Shaping a nanobody against a TIGR03086 family protein

The starting design is a 122-residue nanobody that sits against a TIGR03086 family protein from Acidimicrobiales, touching it with all three CDR loops and a little framework. Every structure and every change in binding described here comes from prediction, not measurement.

Target sequence: MDATAAMKQSDELLSGLIAGLTAEHRELRTPCDQWNVHELVDHICSGTHGIAGGLAGEAPPDEQPDFMAEGPANAWREAAAHLSAVATPEVLNSLHEMPFGHVPGEAAVGLIVADQVTHAWDLAKATDQPYSPSDELAQFALNTWHGFAPAEGRTGDAFKPAIEISDDAPLVDRLAAYTGRQP

Starting nanobody: QVQLQESGGGLVQPGGSLRLSCSASGSSIRFYIMGWYRQALGKQRELVANILNNGDAYYIDSVKGRFTISRDNAKNMVYLQMNSLKPEDTAVYFCNAARLGPRGIIEKIEYWGQGTQVTVSS

Predicted starting complex, target first:
Amino acid sequence: MDATAAMKQSDELLSGLIAGLTAEHRELRTPCDQWNVHELVDHICSGTHGIAGGLAGEAPPDEQPDFMAEGPANAWREAAAHLSAVATPEVLNSLHEMPFGHVPGEAAVGLIVADQVTHAWDLAKATDQPYSPSDELAQFALNTWHGFAPAEGRTGDAFKPAIEISDDAPLVDRLAAYTGRQP
Amino acid sequence: QVQLQESGGGLVQPGGSLRLSCSASGSSIRFYIMGWYRQALGKQRELVANILNNGDAYYIDSVKGRFTISRDNAKNMVYLQMNSLKPEDTAVYFCNAARLGPRGIIEKIEYWGQGTQVTVSS
Repeated sequence: MDATAAMKQSDELLSGLIAGLTAEHRELRTPCDQWNVHELVDHICSGTHGIAGGLAGEAPPDEQPDFMAEGPANAWREAAAHLSAVATPEVLNSLHEMPFGHVPGEAAVGLIVADQVTHAWDLAKATDQPYSPSDELAQFALNTWHGFAPAEGRTGDAFKPAIEISDDAPLVDRLAAYTGRQP
Repeated sequence: QVQLQESGGGLVQPGGSLRLSCSASGSSIRFYIMGWYRQALGKQRELVANILNNGDAYYIDSVKGRFTISRDNAKNMVYLQMNSLKPEDTAVYFCNAARLGPRGIIEKIEYWGQGTQVTVSS
């Protein structure tokens, strides 16, 4: 699966989950200790805009916009469109300076997609919605995390230490466990 | 909390080779994306190469094919083999260790060495 196909499938996954949100979900806790549902969607959108801006060579804004001003569905539509617009073949094949390293645009898109797919699990869990990425997308995200975030030595709320799980478990459960989530 | 110390810099003729070493202490480098950066006099610091946790390595175009980054996690060492050196490679070279921060991909935790001078005579 290439990064462009993964980006489109991640967009579909998150769009479905975000469309299922209600006002009652807004303040619910997520598996990420630092974010409720509203804050998690804001984080996903902010991260997506941040990667897209970096790929396009845009300076970070002096003040972060309120991405959520017109609700979570609008926020995600704009973030996904921003990333899609900058993810051209030229950008994907060029090296870019990112906070996590100097990598091809394809690798940067892969990382934000892996983050989106992982946070989609958090969103689904918090709001009691189905979590159903394709096996190909789940494998793409897992492979990406192996490159950027080893299973050990983690020091953050976004990724707790990997949880042991059978190699025979479903890919979605192996992805959750690798990222420190209890399937 | 990793401390990084570079060594192996020096004066070299054009076409020559040097091997830079970065010794890490305080933490294992296996938890970090490792990198080499350089800063020429009067210029901004730039990436030279980095190497991901899985061993994938990336290079800027001007050094590709001439420089090789490698890591030895067991010895807590990172290396930069520099071949076919040119006067434009003259700079202070810095070792870098970086990982994702508490807020994930929007934040990093990073540490720098003190740098080692590489001078390629013109």

Numbering is sequential along each chain rather than by an antibody scheme, and residues are the nanobody's unless marked as the target's.

In CDR1, Arg30 forms a salt bridge with target Glu152. In CDR2, Leu52 rests on target Phe148, Tyr58 lies against target Val103 and Pro104, and Asn50 hydrogen bonds to the backbone of target His102. CDR3 sets Ile105 among the target's helices, with Ile106 against target His43. Each mutant is built on the best design so far, called the template, and compared with it.

How is predicted binding affected by p.Asn54Ser with p.Leu100His?

Result: It isn't, really, and the template stays. In CDR2, the shorter Ser54 only grazes target Gly147, where asparagine rested. In CDR3, His100 settles against target Phe159, which leucine just brushed, and framework Tyr37 gains a hydrogen bond to target His102. Small gains and losses may cancel.

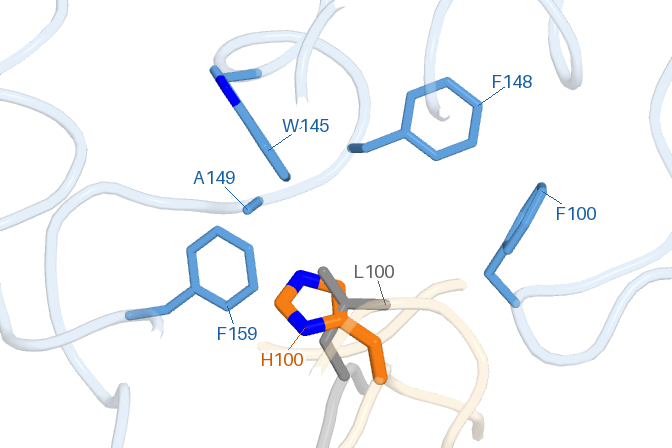
The p.Leu100His site near target Phe100, Trp145, Phe148 and Phe159, with the old side chain gray, the new one orange and target residues blue. The close-ups each come from a single predicted structure, whose polar contacts are dashed; a bond that most other predictions lack is treated as absent in the text.

Which direction does predicted affinity move with p.Tyr58Met and p.Leu100Val?

Result: Sharply downward, with no reliable binding pose. Methionine lacks the flat ring that lay on target Val103 and Pro104, and valine shortens a side chain that was only loosely in touch. Either could be responsible.

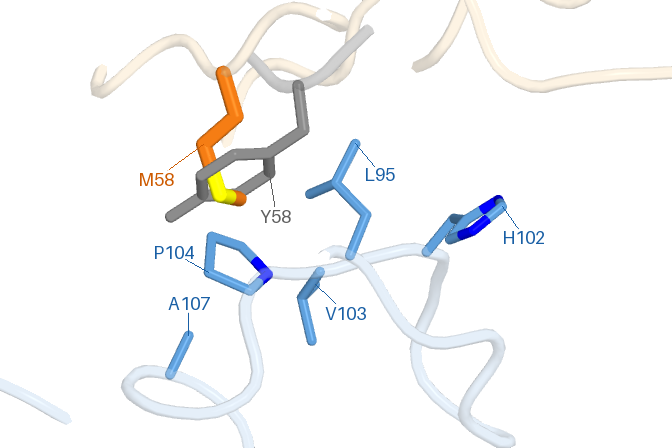
The p.Tyr58Met site near target His102, Val103 and Pro104.

Should we expect p.Arg30Tyr with p.Arg99Phe to leave binding intact, or change it?

Result: Change it, for the worse. Tyr30 trades the salt bridge for contact with target Pro150, while Phe99 in CDR3 remains marginal beside target Thr155. Two aromatic rings may be a poor match for this acidic target loop.

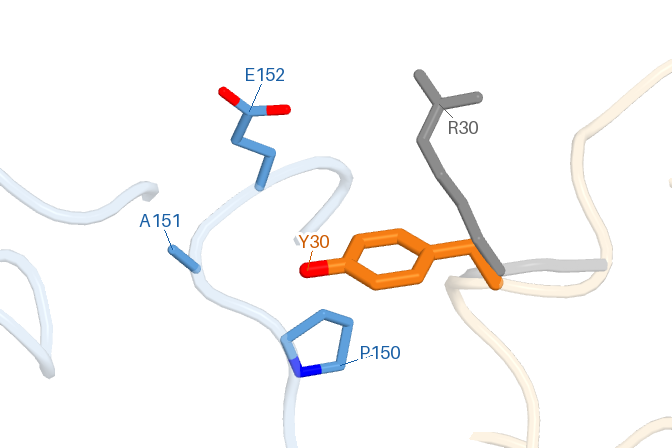
The p.Arg30Tyr site beside target Pro150, Ala151 and Glu152.

How is the computed favourability of binding affected by p.Pro102Ala with p.Lys108Asp?

Result: It goes down. Ala102 loses proline's backbone hydrogen bond to target Ala158. Asp108 still touches target Pro99 but, unlike lysine, cannot donate a hydrogen bond to its backbone. Ile105 also leaves target Trp145, suggesting that CDR3 sits less snugly.

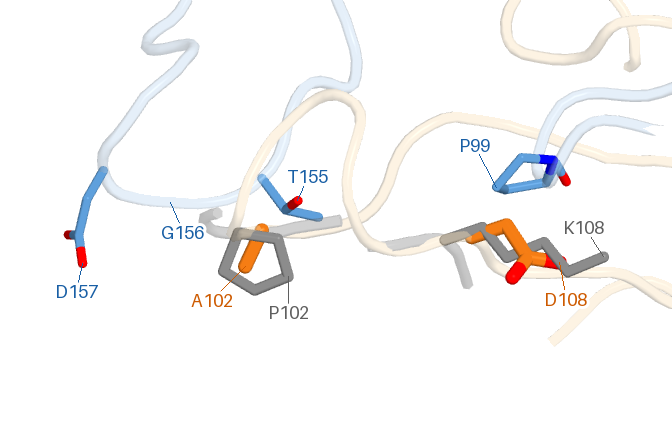
The p.Pro102Ala and p.Lys108Asp sites with target Pro99, Thr155, Gly156 and Asp157.

Is binding predicted to be lost with p.Asn54Asp and p.Ile105Leu?

Result: Yes, it declines. Asp54 keeps the contact with target Gly147 but adds negative charge near an acidic target. Leu105 still meets target Ile51, Leu111, Ile112 and Asp115, yet misses target Trp145. Isoleucine's branching may fit this largely hydrophobic pocket better.

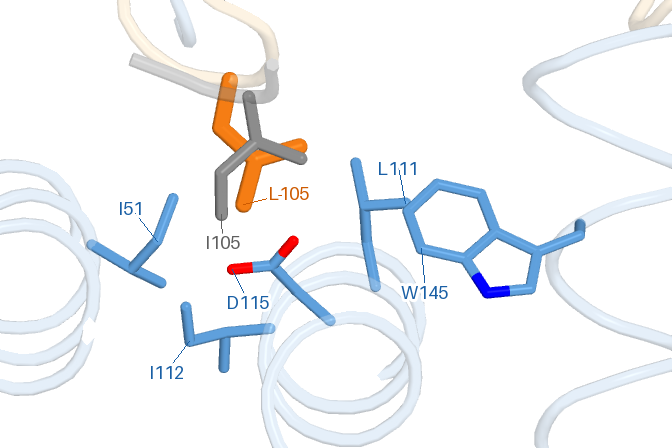
The p.Ile105Leu site among target Ile51, Leu111, Ile112, Asp115 and Trp145.

What happens to modelled binding with p.Ile106Val and p.Ile109Arg?

Result: Very little, so neither is kept. The smaller Val106 withdraws from target His43, and Arg109, like the isoleucine before it, only skims the loop at target Thr155. Pro102 loses its backbone hydrogen bond, perhaps offset by new bonds from Arg99 to target Asp157 and from Tyr37 to target His102.

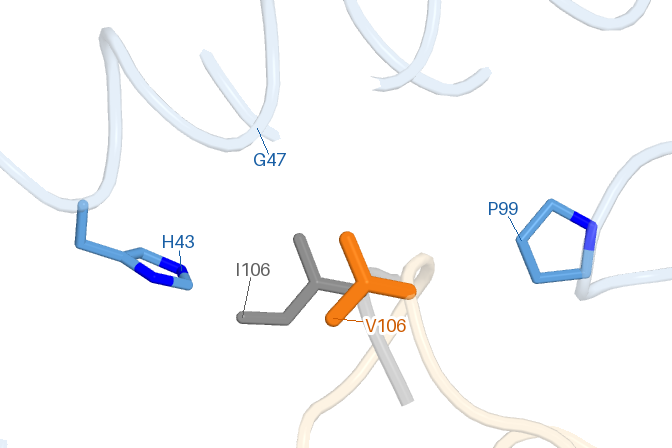
The p.Ile106Val site near target His43, Gly47 and Pro99.

Which way does predicted affinity go with p.Pro102Ser and p.Ile105Met?

Result: Downward. Ser102 bonds to the backbone of target Asp157 instead of target Ala158. Met105 keeps most of the pocket contacts but, like leucine, misses target Trp145. That shared loss is suggestive, though both mutants carry a second substitution.

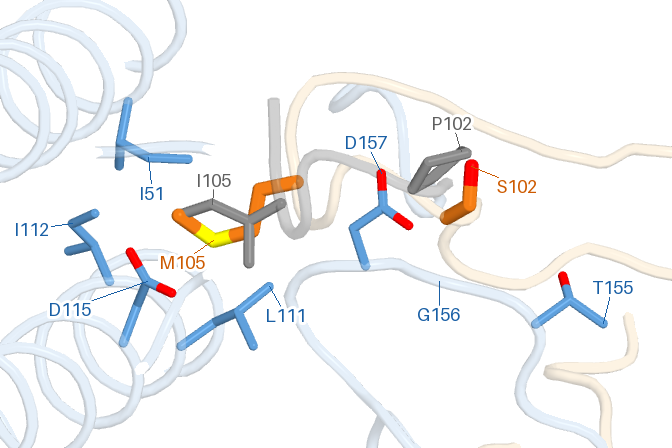
The p.Ile105Met and p.Pro102Ser sites with target Ile51, Leu111, Ile112 and Asp157.

Should we expect binding to hold or shift with p.Leu52Tyr and p.Arg99Pro?

Result: Shift, and much for the worse, with no convincing pose. Tyrosine may crowd the spot where leucine meets target Phe148, and proline may bend the base of CDR3. Without a pose, both ideas remain guesses.

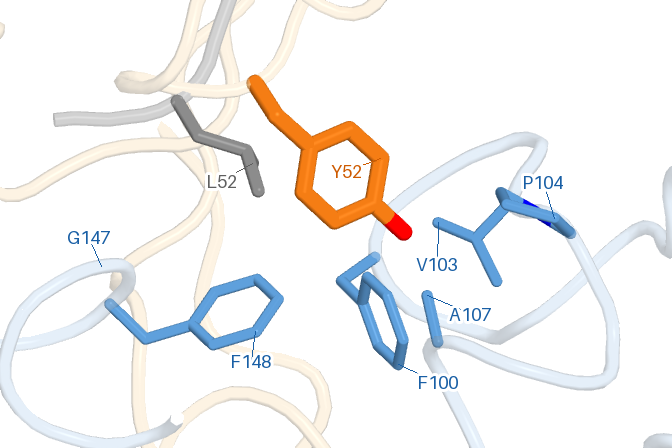
The p.Leu52Tyr site near target Phe100, Val103, Gly147 and Phe148.

How does the computed favourability of binding respond to p.Tyr58Arg with p.Pro102Ile?

Result: It drops steeply, leaving no trustworthy pose. Arginine puts a charge where a ring met nonpolar target Val103 and Pro104. Isoleucine removes proline's constraint on the stretch of CDR3 bonded to target Ala158.

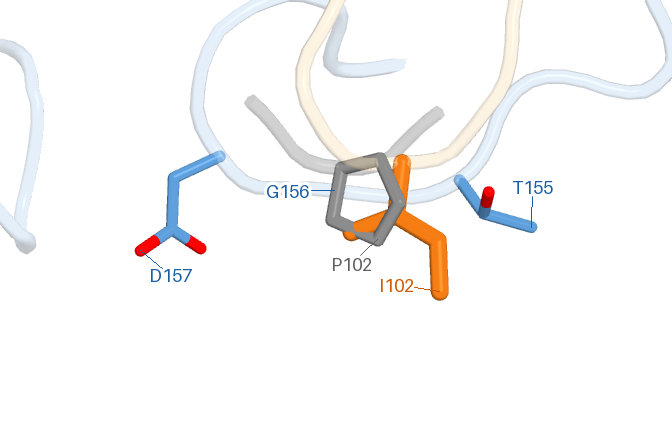
The p.Pro102Ile site beside target Thr155, Gly156 and Asp157.

Is modelled binding lost with p.Leu52Val and p.Ile105Gly?

Result: Yes, it declines severely, and no dependable pose emerges. Valine shortens the reach toward target Phe148, while glycine removes the entire side chain that filled the helical pocket. Both plausibly cost hydrophobic contact.

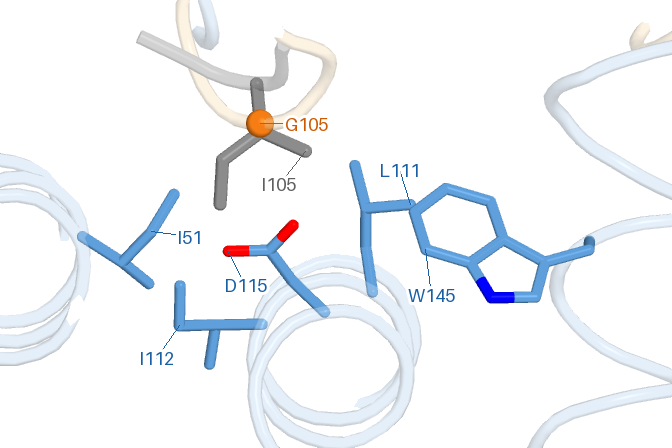
The p.Ile105Gly site among target Ile51, Leu111, Ile112, Asp115 and Trp145.

How is predicted binding affected by p.Tyr58Phe with p.Ile106Phe?

Result: Very positively, and this mutant becomes the template. Phe58 sheds the hydroxyl and keeps its ring on target Pro104. Phe106 extends beyond target His43 to cover target Gly47 and Ile51; a glycine in a helix leaves a flat patch that can suit a ring.

Elsewhere, framework Ile60 meets target Leu95, Arg99 forms a salt bridge with target Asp157, and Gly101 takes over from Pro102 in bonding to the backbone of target Ala158. The wider coverage at 106 is an appealing explanation, but the two substitutions share the credit.

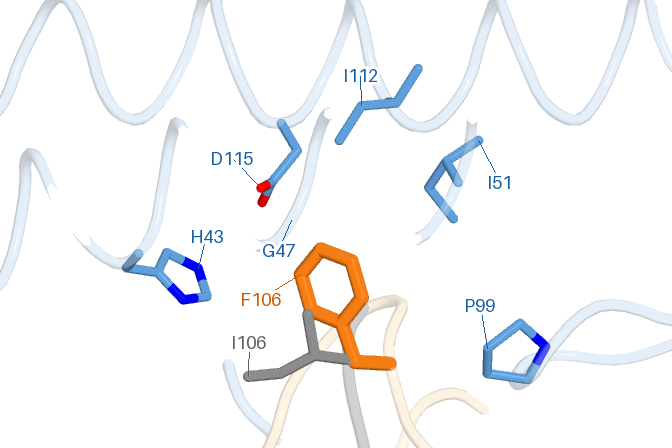
The p.Ile106Phe site near target His43, Gly47 and Ile51.

Which direction does predicted affinity move with p.Arg30Asn and p.Ile33Met?

Result: Upward, and both are carried forward. Asn30 gives up the salt bridge and just brushes target Pro150. In CDR1, Met33 trades isoleucine's contact with target Phe148 for light touches that extend to target Phe100 through Val103. Tyr37 meets target His102, while Asn53 loses a backbone hydrogen bond to target Gly147. These contacts don't explain the gain, but the Arg30 salt bridge appears dispensable.

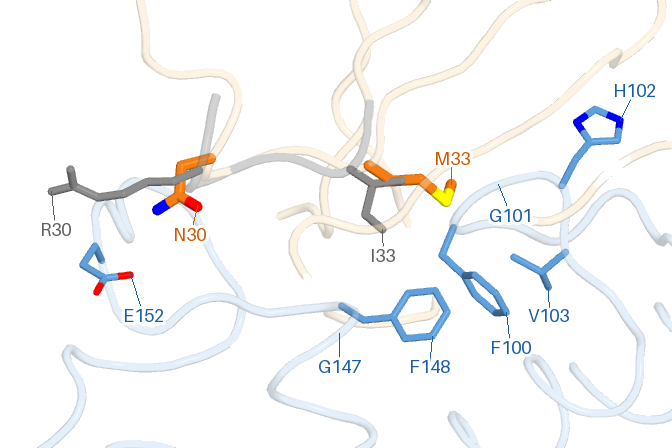
The p.Ile33Met and p.Arg30Asn sites with target Phe100, Val103, Phe148 and Glu152.

Should we expect p.Phe106Leu with p.Lys108Leu to leave binding intact, or change it?

Result: Change it, greatly for the worse. Leu106 abandons target His43, Gly47 and Ile51 and only grazes target Pro99. Leu108 rests on target Phe100, as lysine does in the template. The uncovered helix is the likelier cause, though lysine's charge is gone too.

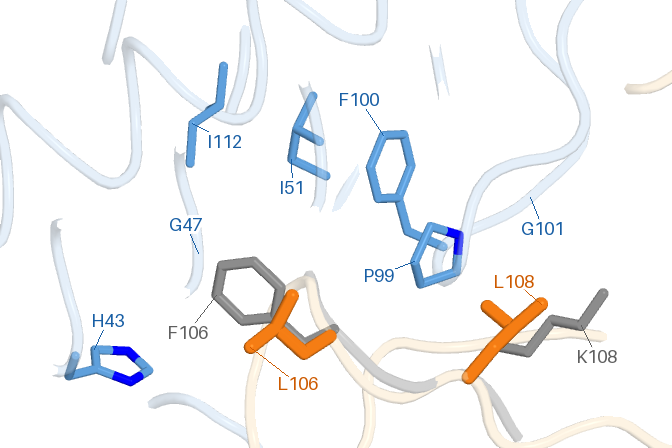
The p.Phe106Leu and p.Lys108Leu sites with target His43, Gly47, Ile51, Pro99 and Phe100.

How is the computed favourability of binding affected by p.Gly101Asn with p.Phe106Pro?

Result: It falls a long way, and no credible pose remains. Asparagine adds bulk where glycine's backbone bonds to target Ala158, and proline removes the aromatic ring from the target helix. Either could also reshape CDR3.

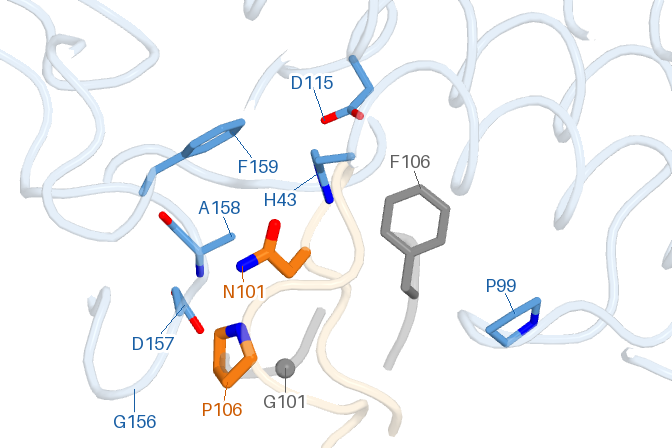
The p.Phe106Pro and p.Gly101Asn mutant laid onto the template's pose, near target His43, Asp157 and Ala158.

Is binding predicted to be lost with p.Leu52Asp and p.Phe106Tyr?

Result: Yes, it weakens. Tyr106 keeps the helix contacts and adds a hydrogen bond to target Asp115, and CDR2 gains bonds to the target backbone. However, Asp52 holds only target Gly147 and loses target Phe148. A charge at this hydrophobic spot may outweigh the new bonds, so tyrosine's own effect is unresolved.

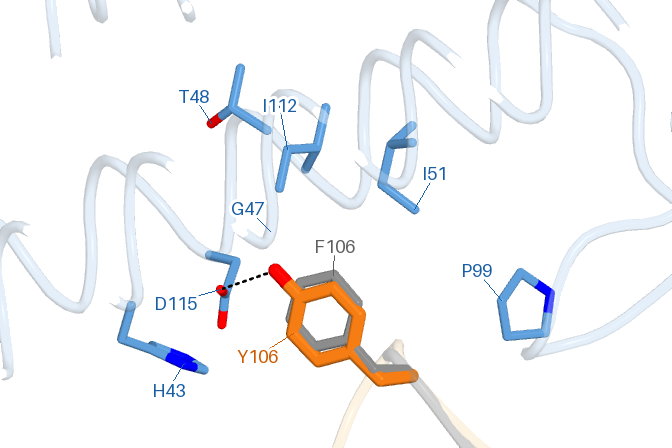
The p.Phe106Tyr site near target His43, Gly47, Ile51 and Asp115.

How does modelled binding respond to p.Asn53Ser with p.Leu100Pro?

Result: Negatively. Ser53 exchanges contact with target Pro150 for a backbone hydrogen bond to target Gly147. Pro100 retains just a light touch on target Phe148, and neighbouring Arg99 loses its salt bridge to target Asp157. Proline may be distorting this part of CDR3.

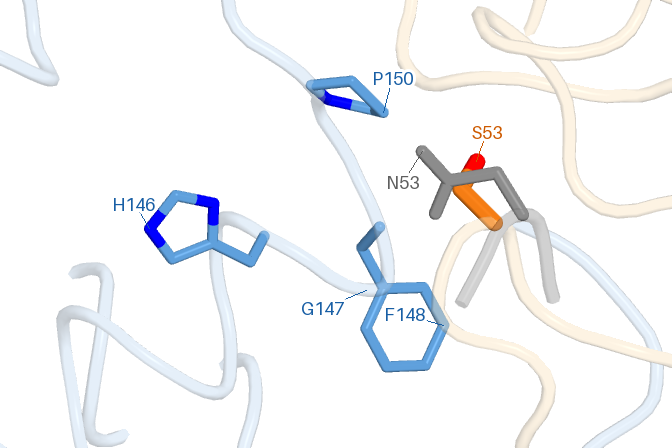
The p.Asn53Ser site near target Gly147, Phe148 and Pro150.

Which way does predicted affinity go with p.Asn30Ser and p.Phe31Pro?

Result: Upward, and both are kept. Ser30 nestles against target Glu152 and hydrogen bonds to it, which asparagine did not. Pro31 gives up phenylalanine's close contact with target Glu152 and Gly153, while Met33 settles onto target Gly101 and Val103. Proline may steady CDR1 in a useful shape, although neither substitution is tested alone.

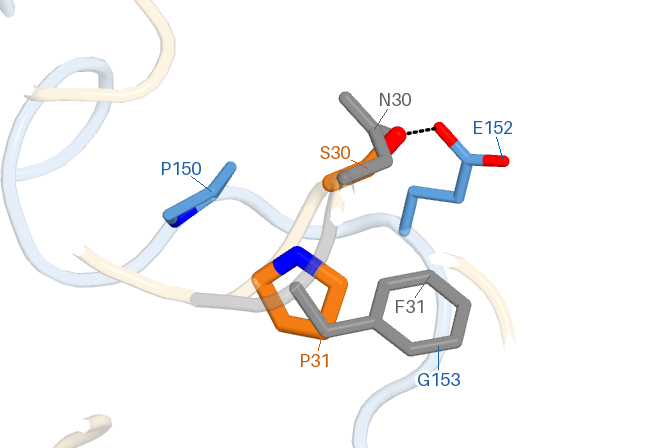
The p.Phe31Pro and p.Asn30Ser sites beside target Pro150, Glu152 and Gly153.

This last mutant is the best design overall, with a confidently modelled interface and much better predicted binding than the start. It carries p.Arg30Ser, p.Phe31Pro, p.Ile33Met, p.Tyr58Phe and p.Ile106Phe.

Final nanobody: QVQLQESGGGLVQPGGSLRLSCSASGSSISPYMMGWYRQALGKQRELVANILNNGDAFYIDSVKGRFTISRDNAKNMVYLQMNSLKPEDTAVYFCNAARLGPRGIFEKIEYWGQGTQVTVSS

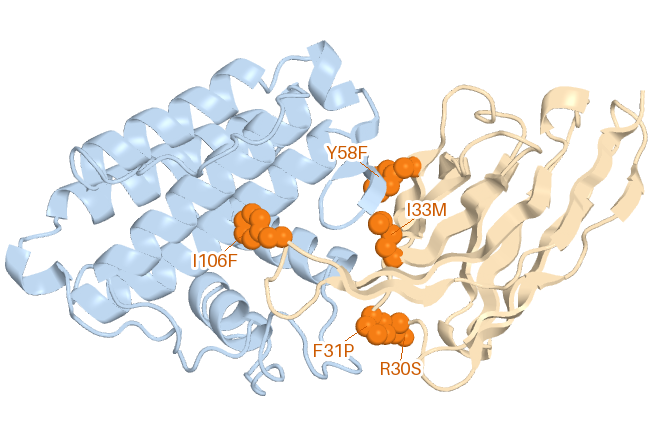
The whole final complex, with the target pale blue, the nanobody pale orange and side chains that differ from the start as orange spheres.

What does this target want from a binder? The predictions favor a hydrophobic centre: isoleucine at 105, reaching target Trp145 in the helical pocket, and phenylalanine at 106, across target His43, Gly47 and Ile51. In CDR2, they favor leucine at 52 on target Phe148 and an aromatic ring at 58 on target Pro104.

Around that centre, the favored design has Arg99 paired with target Asp157, Gly101 bonded to the backbone of target Ala158, and Asn50 bonded to that of target His102. Its CDR1 combines a small hydrogen bond donor at 30, facing target Glu152, with proline at 31 and a flexible, nonpolar methionine at 33.

Because every substitution came with a partner, the cautions are provisional. The predictions argue against replacing Ile105, Leu52 or Pro102, losing the ring at 58 or 106, adding aspartate at 52, 54 or 108, and putting proline at 99, 100 or 106.